The target is an HMA domain-containing protein from Gammaproteobacteria.

Target sequence: MAKVHLQLSGLTCGGCVNKVTQALMEVEGVESVEVSQTAADIEGSASLEDLIDAVEDAGYEAEKA

Starting antibody Fv, numbered sequentially along each chain: VH: EVQLQQSGTVLARPGASVKMSCEASGYPDIRIFMHWVKQRPGQGLEWIGAINLHRLRTSYIQKFKGKAKLTAVTSTTSVYMELSSLTNEDSAVYYCTLSPAGEPMLYWGQGTLVTVSA VL: EIVLTQSPVTLSVTPGDSVSLSCRASRDVRNFVHWFQQTSHESPRLLIKYASELASGIPSRFSGSGSGTDFTLSINSVETEDFGMYFCQQAFYSPYTFGGGTKLEIK

This is the structural model for those sequences.
Amino acid sequence: MAKVHLQLSGLTCGGCVNKVTQALMEVEGVESVEVSQTAADIEGSASLEDLIDAVEDAGYEAEKA
Amino acid sequence: EVQLQQSGTVLARPGASVKMSCEASGYPDIRIFMHWVKQRPGQGLEWIGAINLHRLRTSYIQKFKGKAKLTAVTSTTSVYMELSSLTNEDSAVYYCTLSPAGEPMLYWGQGTLVTVSA
Amino acid sequence: EIVLTQSPVTLSVTPGDSVSLSCRASRDVRNFVHWFQQTSHESPRLLIKYASELASGIPSRFSGSGSGTDFTLSINSVETEDFGMYFCQQAFYSPYTFGGGTKLEIK
Repeated sequence: MAKVHLQLSGLTCGGCVNKVTQALMEVEGVESVEVSQTAADIEGSASLEDLIDAVEDAGYEAEKA
Repeated sequence: EVQLQQSGTVLARPGASVKMSCEASGYPDIRIFMHWVKQRPGQGLEWIGAINLHRLRTSYIQKFKGKAKLTAVTSTTSVYMELSSLTNEDSAVYYCTLSPAGEPMLYWGQGTLVTVSA
Repeated sequence: EIVLTQSPVTLSVTPGDSVSLSCRASRDVRNFVHWFQQTSHESPRLLIKYASELASGIPSRFSGSGSGTDFTLSINSVETEDFGMYFCQQAFYSPYTFGGGTKLEIK
């Protein structure tokens, strides 16, 4: 299992963590995620590009830490 | 106002294929998923799969892999579902439903009734 | 796949009664349960997202609670338009799954 750590920005609301969590779980190959207002830890086979795309599609910013 | 308009009722014979459509209007953001959900008479809801309209990637529940095919027209918000090798078990109402990325299924079409009979 | 078990299967009430509908997941899905209503001859509509967050345009008599494996939808003072089917759905694991539904009917 590959592990990916992302730095997140733009999560200024109470529901933002839920939205990012669901967005990451929507990516094929993701097995588990842990999300805070500043970071995400993802396990599974999804590519870094797909994970960053998912966070950005939800309206937030992400980059590899 | 967001509306999802689905194609009309289909009568089909066993072994045939059907292609049904869903067109979304009024939603300003392409970063959405279009999901398809099956409901047999008197039964609950069954998620079939989804297409990401921005990335044009598809996903399916295992039961529908090879059975259902989702496609989209890139110049419009039209999504299609094709069901192949129809049997009586495919007789159901099929809904399309839209979720913004990271959000639940928010808008629903009116449903397409498919009836498979000899 | 995650199994969601809803109970009761049918609930008969009089308008004005308050009710609670149960949804139990086969695994911990955190708070990633959404609730949908389906009245006769209509498509489902979203009521509650993330276990407890009221969806836009939904009357405040609806509320949700729970986390992990046990979830509840509550309707305070049922109105005549509330009769119909209620489904829970988990959105933490792929594939998405729905519960079998609870029918809310007039006594």

All structures and effects described here are model predictions, and none has been checked by experiment.

## Mutant 1

VL R30->F, in CDR-L1, makes predicted affinity fall sharply. The arginine forms a salt bridge with target E34, whereas phenylalanine finds no steady contact, and the antibody docks differently. An aromatic ring cannot balance a carboxylate, so the lost charge pair probably helps hold the original orientation. The starting design remains the current lead.

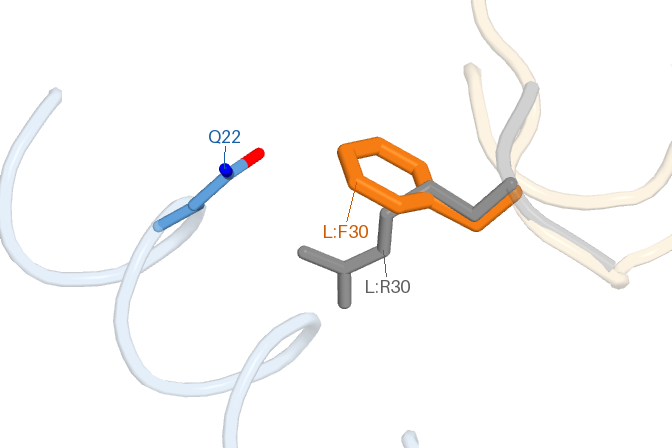
VL R30->F near target Q22, with the old binder laid onto the new pose (old side chain gray, new one orange, target residues blue). In every panel, a dashed line is a polar contact in that particular model; a bond that most other predictions lack is treated as absent in the text.

## Mutant 2

With VH E103->R, VL F32->T and VL Y50->D, the modelled interaction gets weaker. VH E103, in CDR-H3, pairs with target K19, while VL F32 and Y50 lie against the same helix around target N18. In the mutant's altered pose, VH R103 has no stable partner and VL T32 only grazes K19. VL D50 takes over the salt bridge to that lysine, apparently too little to offset the lost contacts. The mutant is dropped.

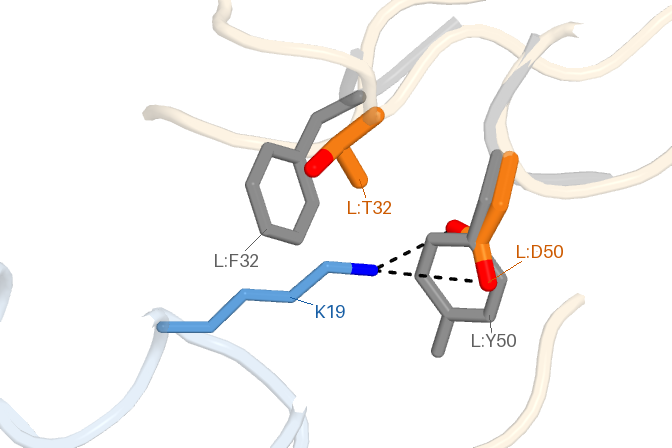
VL F32->T and Y50->D beside target K19, with the old binder laid onto the new pose.

## Mutant 3

Combining VH R31->T, H54->E and T58->N with VL Y50->N gives a large predicted loss, and the current lead stands. No reliable pose emerges. In the lead, VH R31 hydrogen-bonds to the backbone of target E56, and VH H54 to target D57. Removing a positive charge and adding a negative one beside these acids is a plausible cause, though no mutation is isolated.

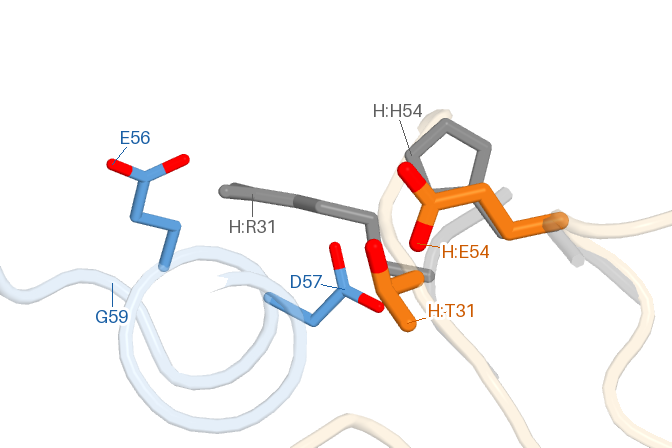
VH R31->T and H54->E laid onto the earlier pose, near target E56, D57 and G59.

## Mutant 4

VH H54->R, in CDR-H2, makes predicted affinity rise. The histidine's hydrogen bond to target D57 becomes a salt bridge. Arginine is longer and reliably charged, which likely suits a helix carrying target D50, D53, E56 and D57. This mutant becomes the current lead.

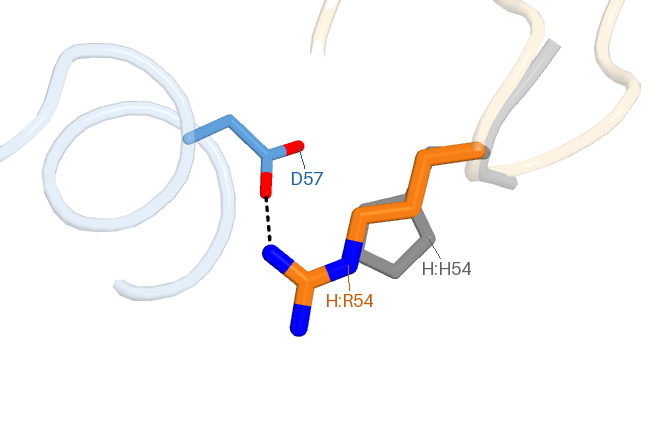
VH H54->R beside target D57.

## Mutant 5

VH R57->K and G102->T, together with VL R30->N and H34->T, are expected to hurt badly. All four original residues make polar contacts: VH R57 with target D50, the VH G102 backbone with E26, VL R30 with V33 and E34, and VL H34 with Q22. The mutant cannot be placed with confidence, so the damage is hard to apportion. None of these mutations is kept.

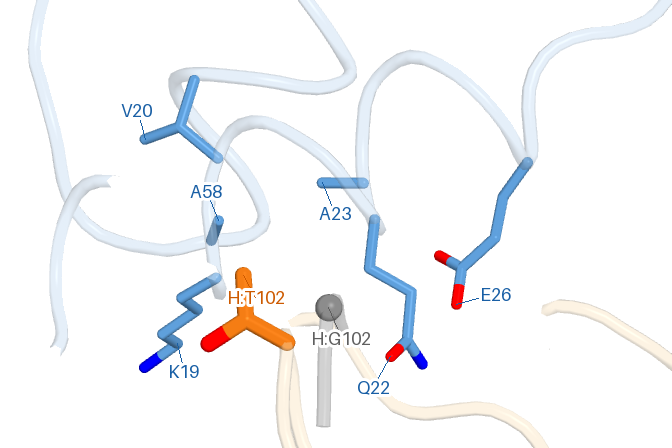
VH G102->T laid onto the earlier pose, among target K19, Q22, A23 and E26.

## Mutant 6

VH I30->L, in CDR-H1, leaves predicted affinity essentially unchanged. Neither side chain touches the target consistently, and exchanging similar hydrophobic residues here seems to matter little. The current lead keeps its isoleucine.

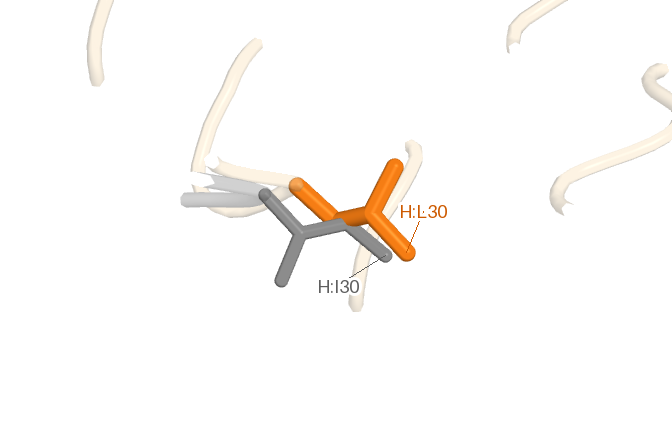
VH I30->L, with no target residue close enough to draw.

## Mutant 7

VH I30->L, N52->H and A101->V together bring a predicted gain. In CDR-H2, H52 hydrogen-bonds to target D57, where the asparagine had no steady contact. In CDR-H3, alanine touches only D57, but the bulkier valine also reaches target A23 and A58, a small nonpolar patch suited to its methyl groups. Hydrogen bonds from VL N31 to target N18 and from VL H34 to target Q22 disappear.

VH L30 still makes no contact and was neutral alone, so the benefit probably comes from H52, V101 or both. All three mutations enter the current lead.

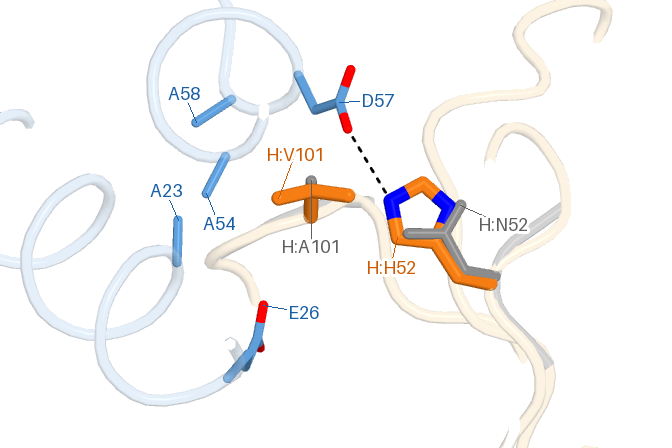
VH A101->V and N52->H near target A23, D57 and A58.

## Mutant 8

Predicted affinity falls with VH R57->L, VL Y50->M and VL Y96->F. Each removes a polar interaction. VH L57 gives up the salt bridge to target D50, VL M50 stays against target N18 but loses the tyrosine's hydrogen bond to Q22, and VL F96 touches target E26 without a hydroxyl to bond to it. Nonpolar contact seems a poor substitute for this set of bonds, and the mutant is set aside.

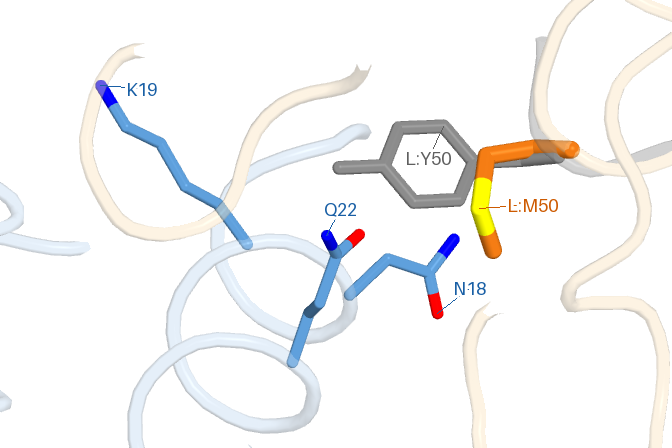
VL Y50->M near target N18, K19 and Q22.

## Mutant 9

The modelled interaction gets much weaker with VH R31->H, F33->N and G102->E plus VL Y93->R. No trustworthy complex is predicted. In the current lead, which is retained, VH F33 and G102 both meet target E26, VH R31 meets E56 and D57, and VL Y93 rests on M25. A glutamate at VH 102 could both crowd and repel E26, although the other mutations may contribute.

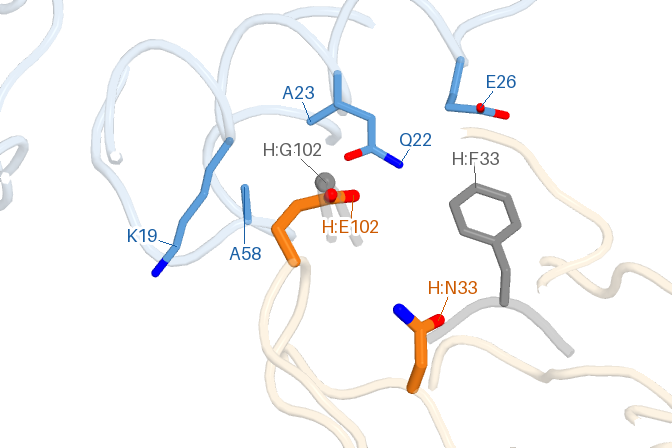
VH G102->E and F33->N near target Q22, A23 and E26.

## Mutant 10

VH R54->W, R55->Q and V101->P with VL Y50->L produce a steep predicted loss, leaving the current lead in place. The pose is uncertain. The two CDR-H2 arginines supply the lead's salt bridges to target D53 and D57, and neither replacement is charged. Proline may also distort CDR-H3, and leucine cannot make the hydrogen bond from VL Y50 to target Q22.

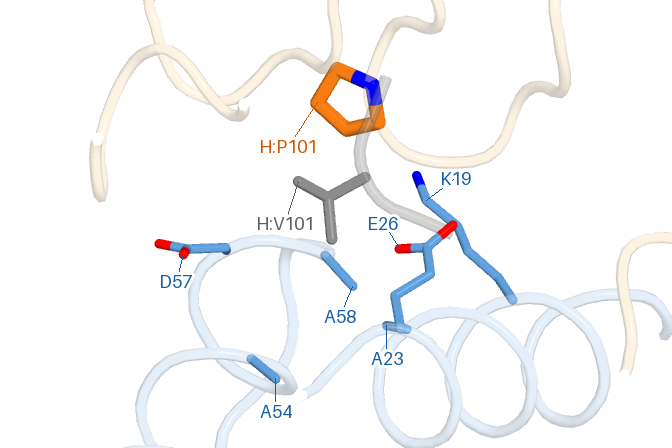
VH V101->P laid onto the earlier pose, near target A23, D57 and A58.

## Mutant 11

For VH G102->Y and P104->I with VL Y50->L and A91->D, predicted affinity drops steeply. The model settles on no dependable pose. In the lead, the VH G102 backbone bonds to target E26, while VH P104 and VL A91 just brush target Q22. There may be no room for larger side chains this close to the helix. The mutant is discarded.

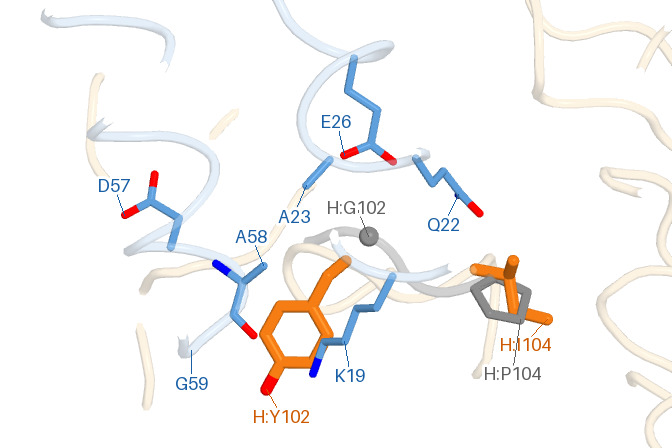
VH G102->Y and P104->I laid onto the earlier pose, near target K19, Q22, A23 and E26.

## Mutant 12

VH R55->E, in CDR-H2, is expected to hurt. The arginine bridges target D53 and D57, whereas glutamate puts a like charge next to D57. VH R57 also abandons target D50 for the backbone of E26, and VL N31 regains its bond to target N18. This single mutation supports the idea that the acidic helix favors positive partners, and the current lead keeps VH R55.

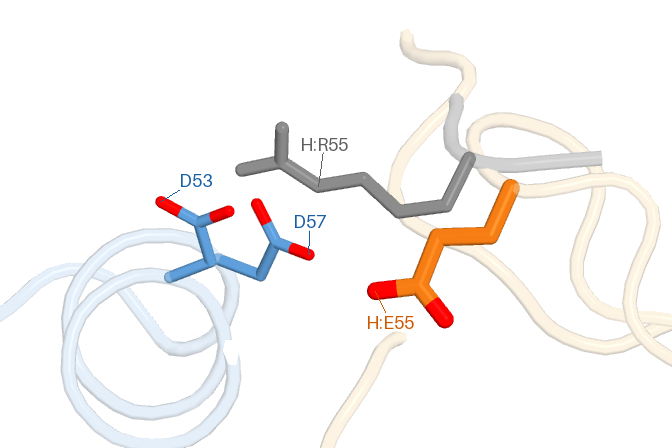
VH R55->E beside target D53 and D57.

## Mutant 13

A large predicted loss follows VH R57->K, VH G102->E and VL A91->N. The antibody adopts another pose. VH K57 pairs with target D57 instead of D50, VH E102 leaves target E26 for G10, T12 and Y60, and the VL N91 backbone bonds to target K19. These contacts belong to a less favorable arrangement, perhaps adopted because glutamate does not fit the glycine's site. The current lead is unchanged.

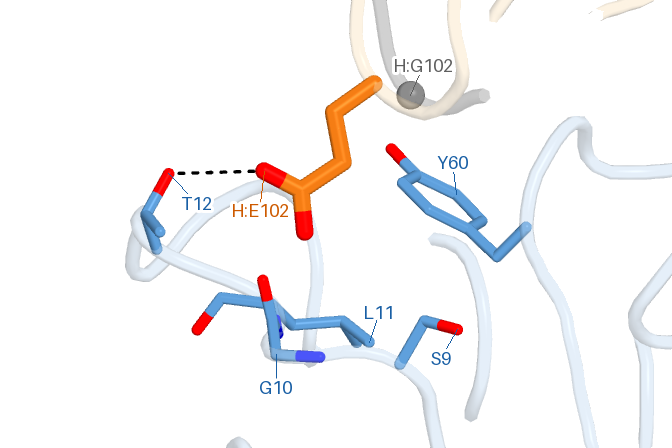
VH G102->E near target G10, T12 and Y60, with the old binder laid onto the new pose.

## Mutant 14

VH G102->S with VL F32->L and F92->D weakens the modelled interaction greatly. The complex cannot be modelled reliably. In the lead, VL F32 covers target N18, T21 and Q22, and VL F92 lies against target M25. Losing both rings and putting a charge beside methionine could explain the result, so the serine cannot be judged separately. Nothing is carried forward.

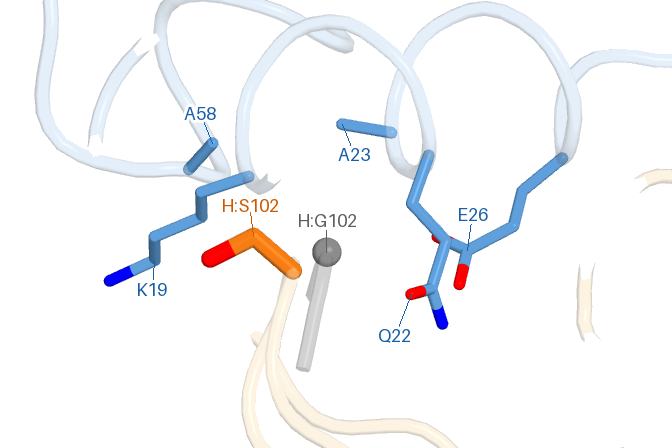
VH G102->S laid onto the earlier pose, near target Q22, A23 and E26.

## Mutant 15

Predicted affinity rises with VH S99->A and VL V29->I, S94->R and Y96->G. In CDR-L3, S94 has no steady contact, but R94 extends along target M25, E26, V27 and E28 and hydrogen-bonds to the E26 backbone. VL G96 gives up the tyrosine's bond to E26, while VL N31 and H34 recover theirs to target N18 and Q22. VH 99 and VL 29 stay out of contact.

The long, positive arginine suits this acidic helix end and is the likeliest contributor, though it is never tested alone. All four mutations join the current lead.

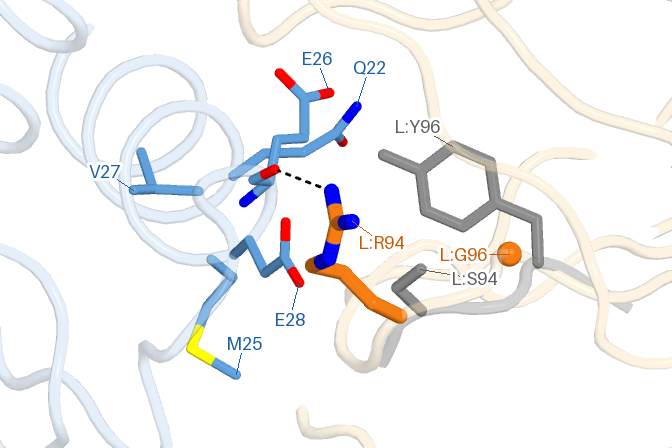
VL S94->R and Y96->G near target M25, E26, V27 and E28.

## Mutant 16

VH R54->N with VL N31->Q and F32->Y makes no clear difference to predicted affinity. VH N54 holds target D57 by a hydrogen bond instead of a salt bridge, and VL Q31 keeps the bond to target N18. VL Y32 adds hydrogen bonds to N18 and T21 but no longer lies against Q22, and VL R94 loses contact with target M25. Gains and losses may cancel, and the current lead stays.

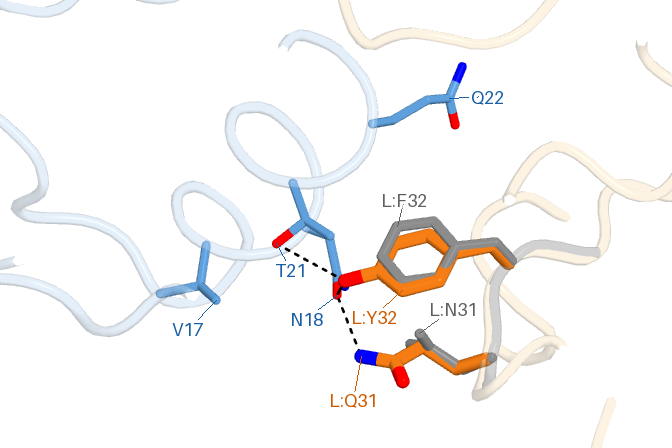
VL F32->Y and N31->Q near target N18, T21 and Q22.

## Mutant 17

VH L30->I and V101->A with VL I29->V and R94->S, all returns to starting residues, cause a large predicted loss. VH A101 keeps target D57 but loses A23 and A58, and VL S94 loses the whole stretch from target M25 to E28. The other two positions make no steady contact either way, which points to VH V101, VL R94 or both as important. The reversions are not kept.

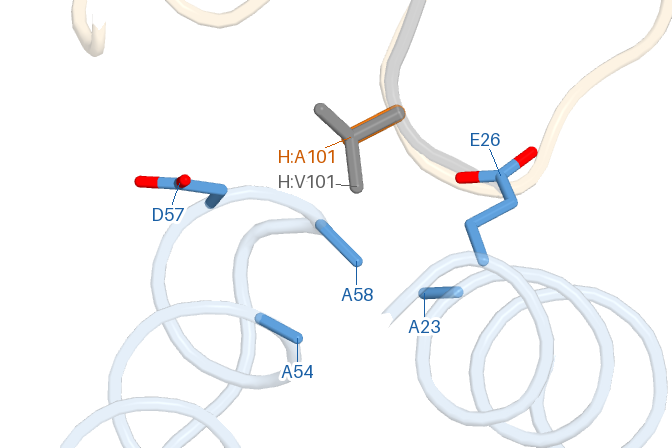
VH V101->A near target A23, D57 and A58.

## Final design

Mutant 15 is the best overall, with a confidently modelled interface and much higher predicted affinity than the start. It carries VH I30->L, N52->H, H54->R, S99->A and A101->V, and VL V29->I, S94->R and Y96->G.

Final sequence: VH: EVQLQQSGTVLARPGASVKMSCEASGYPDLRIFMHWVKQRPGQGLEWIGAIHLRRLRTSYIQKFKGKAKLTAVTSTTSVYMELSSLTNEDSAVYYCTLAPVGEPMLYWGQGTLVTVSA VL: EIVLTQSPVTLSVTPGDSVSLSCRASRDIRNFVHWFQQTSHESPRLLIKYASELASGIPSRFSGSGSGTDFTLSINSVETEDFGMYFCQQAFYRPGTFGGGTKLEIK

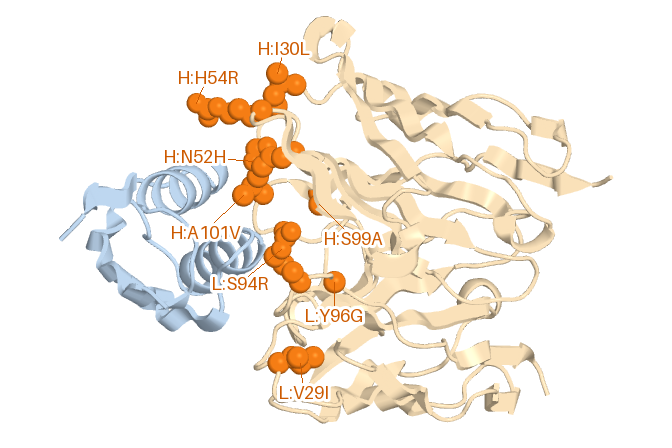
The final complex, with the target pale blue, the binder pale orange and side chains that differ from the start as orange spheres.

## What the target wants

The predictions favor positive charges and hydrogen-bond donors facing the target's acidic helix. VH R55 and R57 pair with D53, D57 and D50, while VH R31, H52 and R54 gather around E56 and D57. Arginine beats histidine at VH 54, although asparagine is tolerated in one combination.

In CDR-H3, the favored pattern is valine at VH 101 against target A23 and A58, glycine at 102 beside E26, and glutamate at 103 for K19. On the light chain, it is arginine at VL 30 for target E34, arginine at 94 along M25 to E28, and aromatic rings at 32, 50, 92 and 93 over the helix from N18 to M25. VL N31 and H34 add hydrogen bonds to target N18 and Q22.

The models argue against acidic residues near target D57 and against trading salt bridges for hydrophobic side chains. Replacing VH G102 also looks risky: every mutant that does so has a large predicted loss, though each carries other mutations too.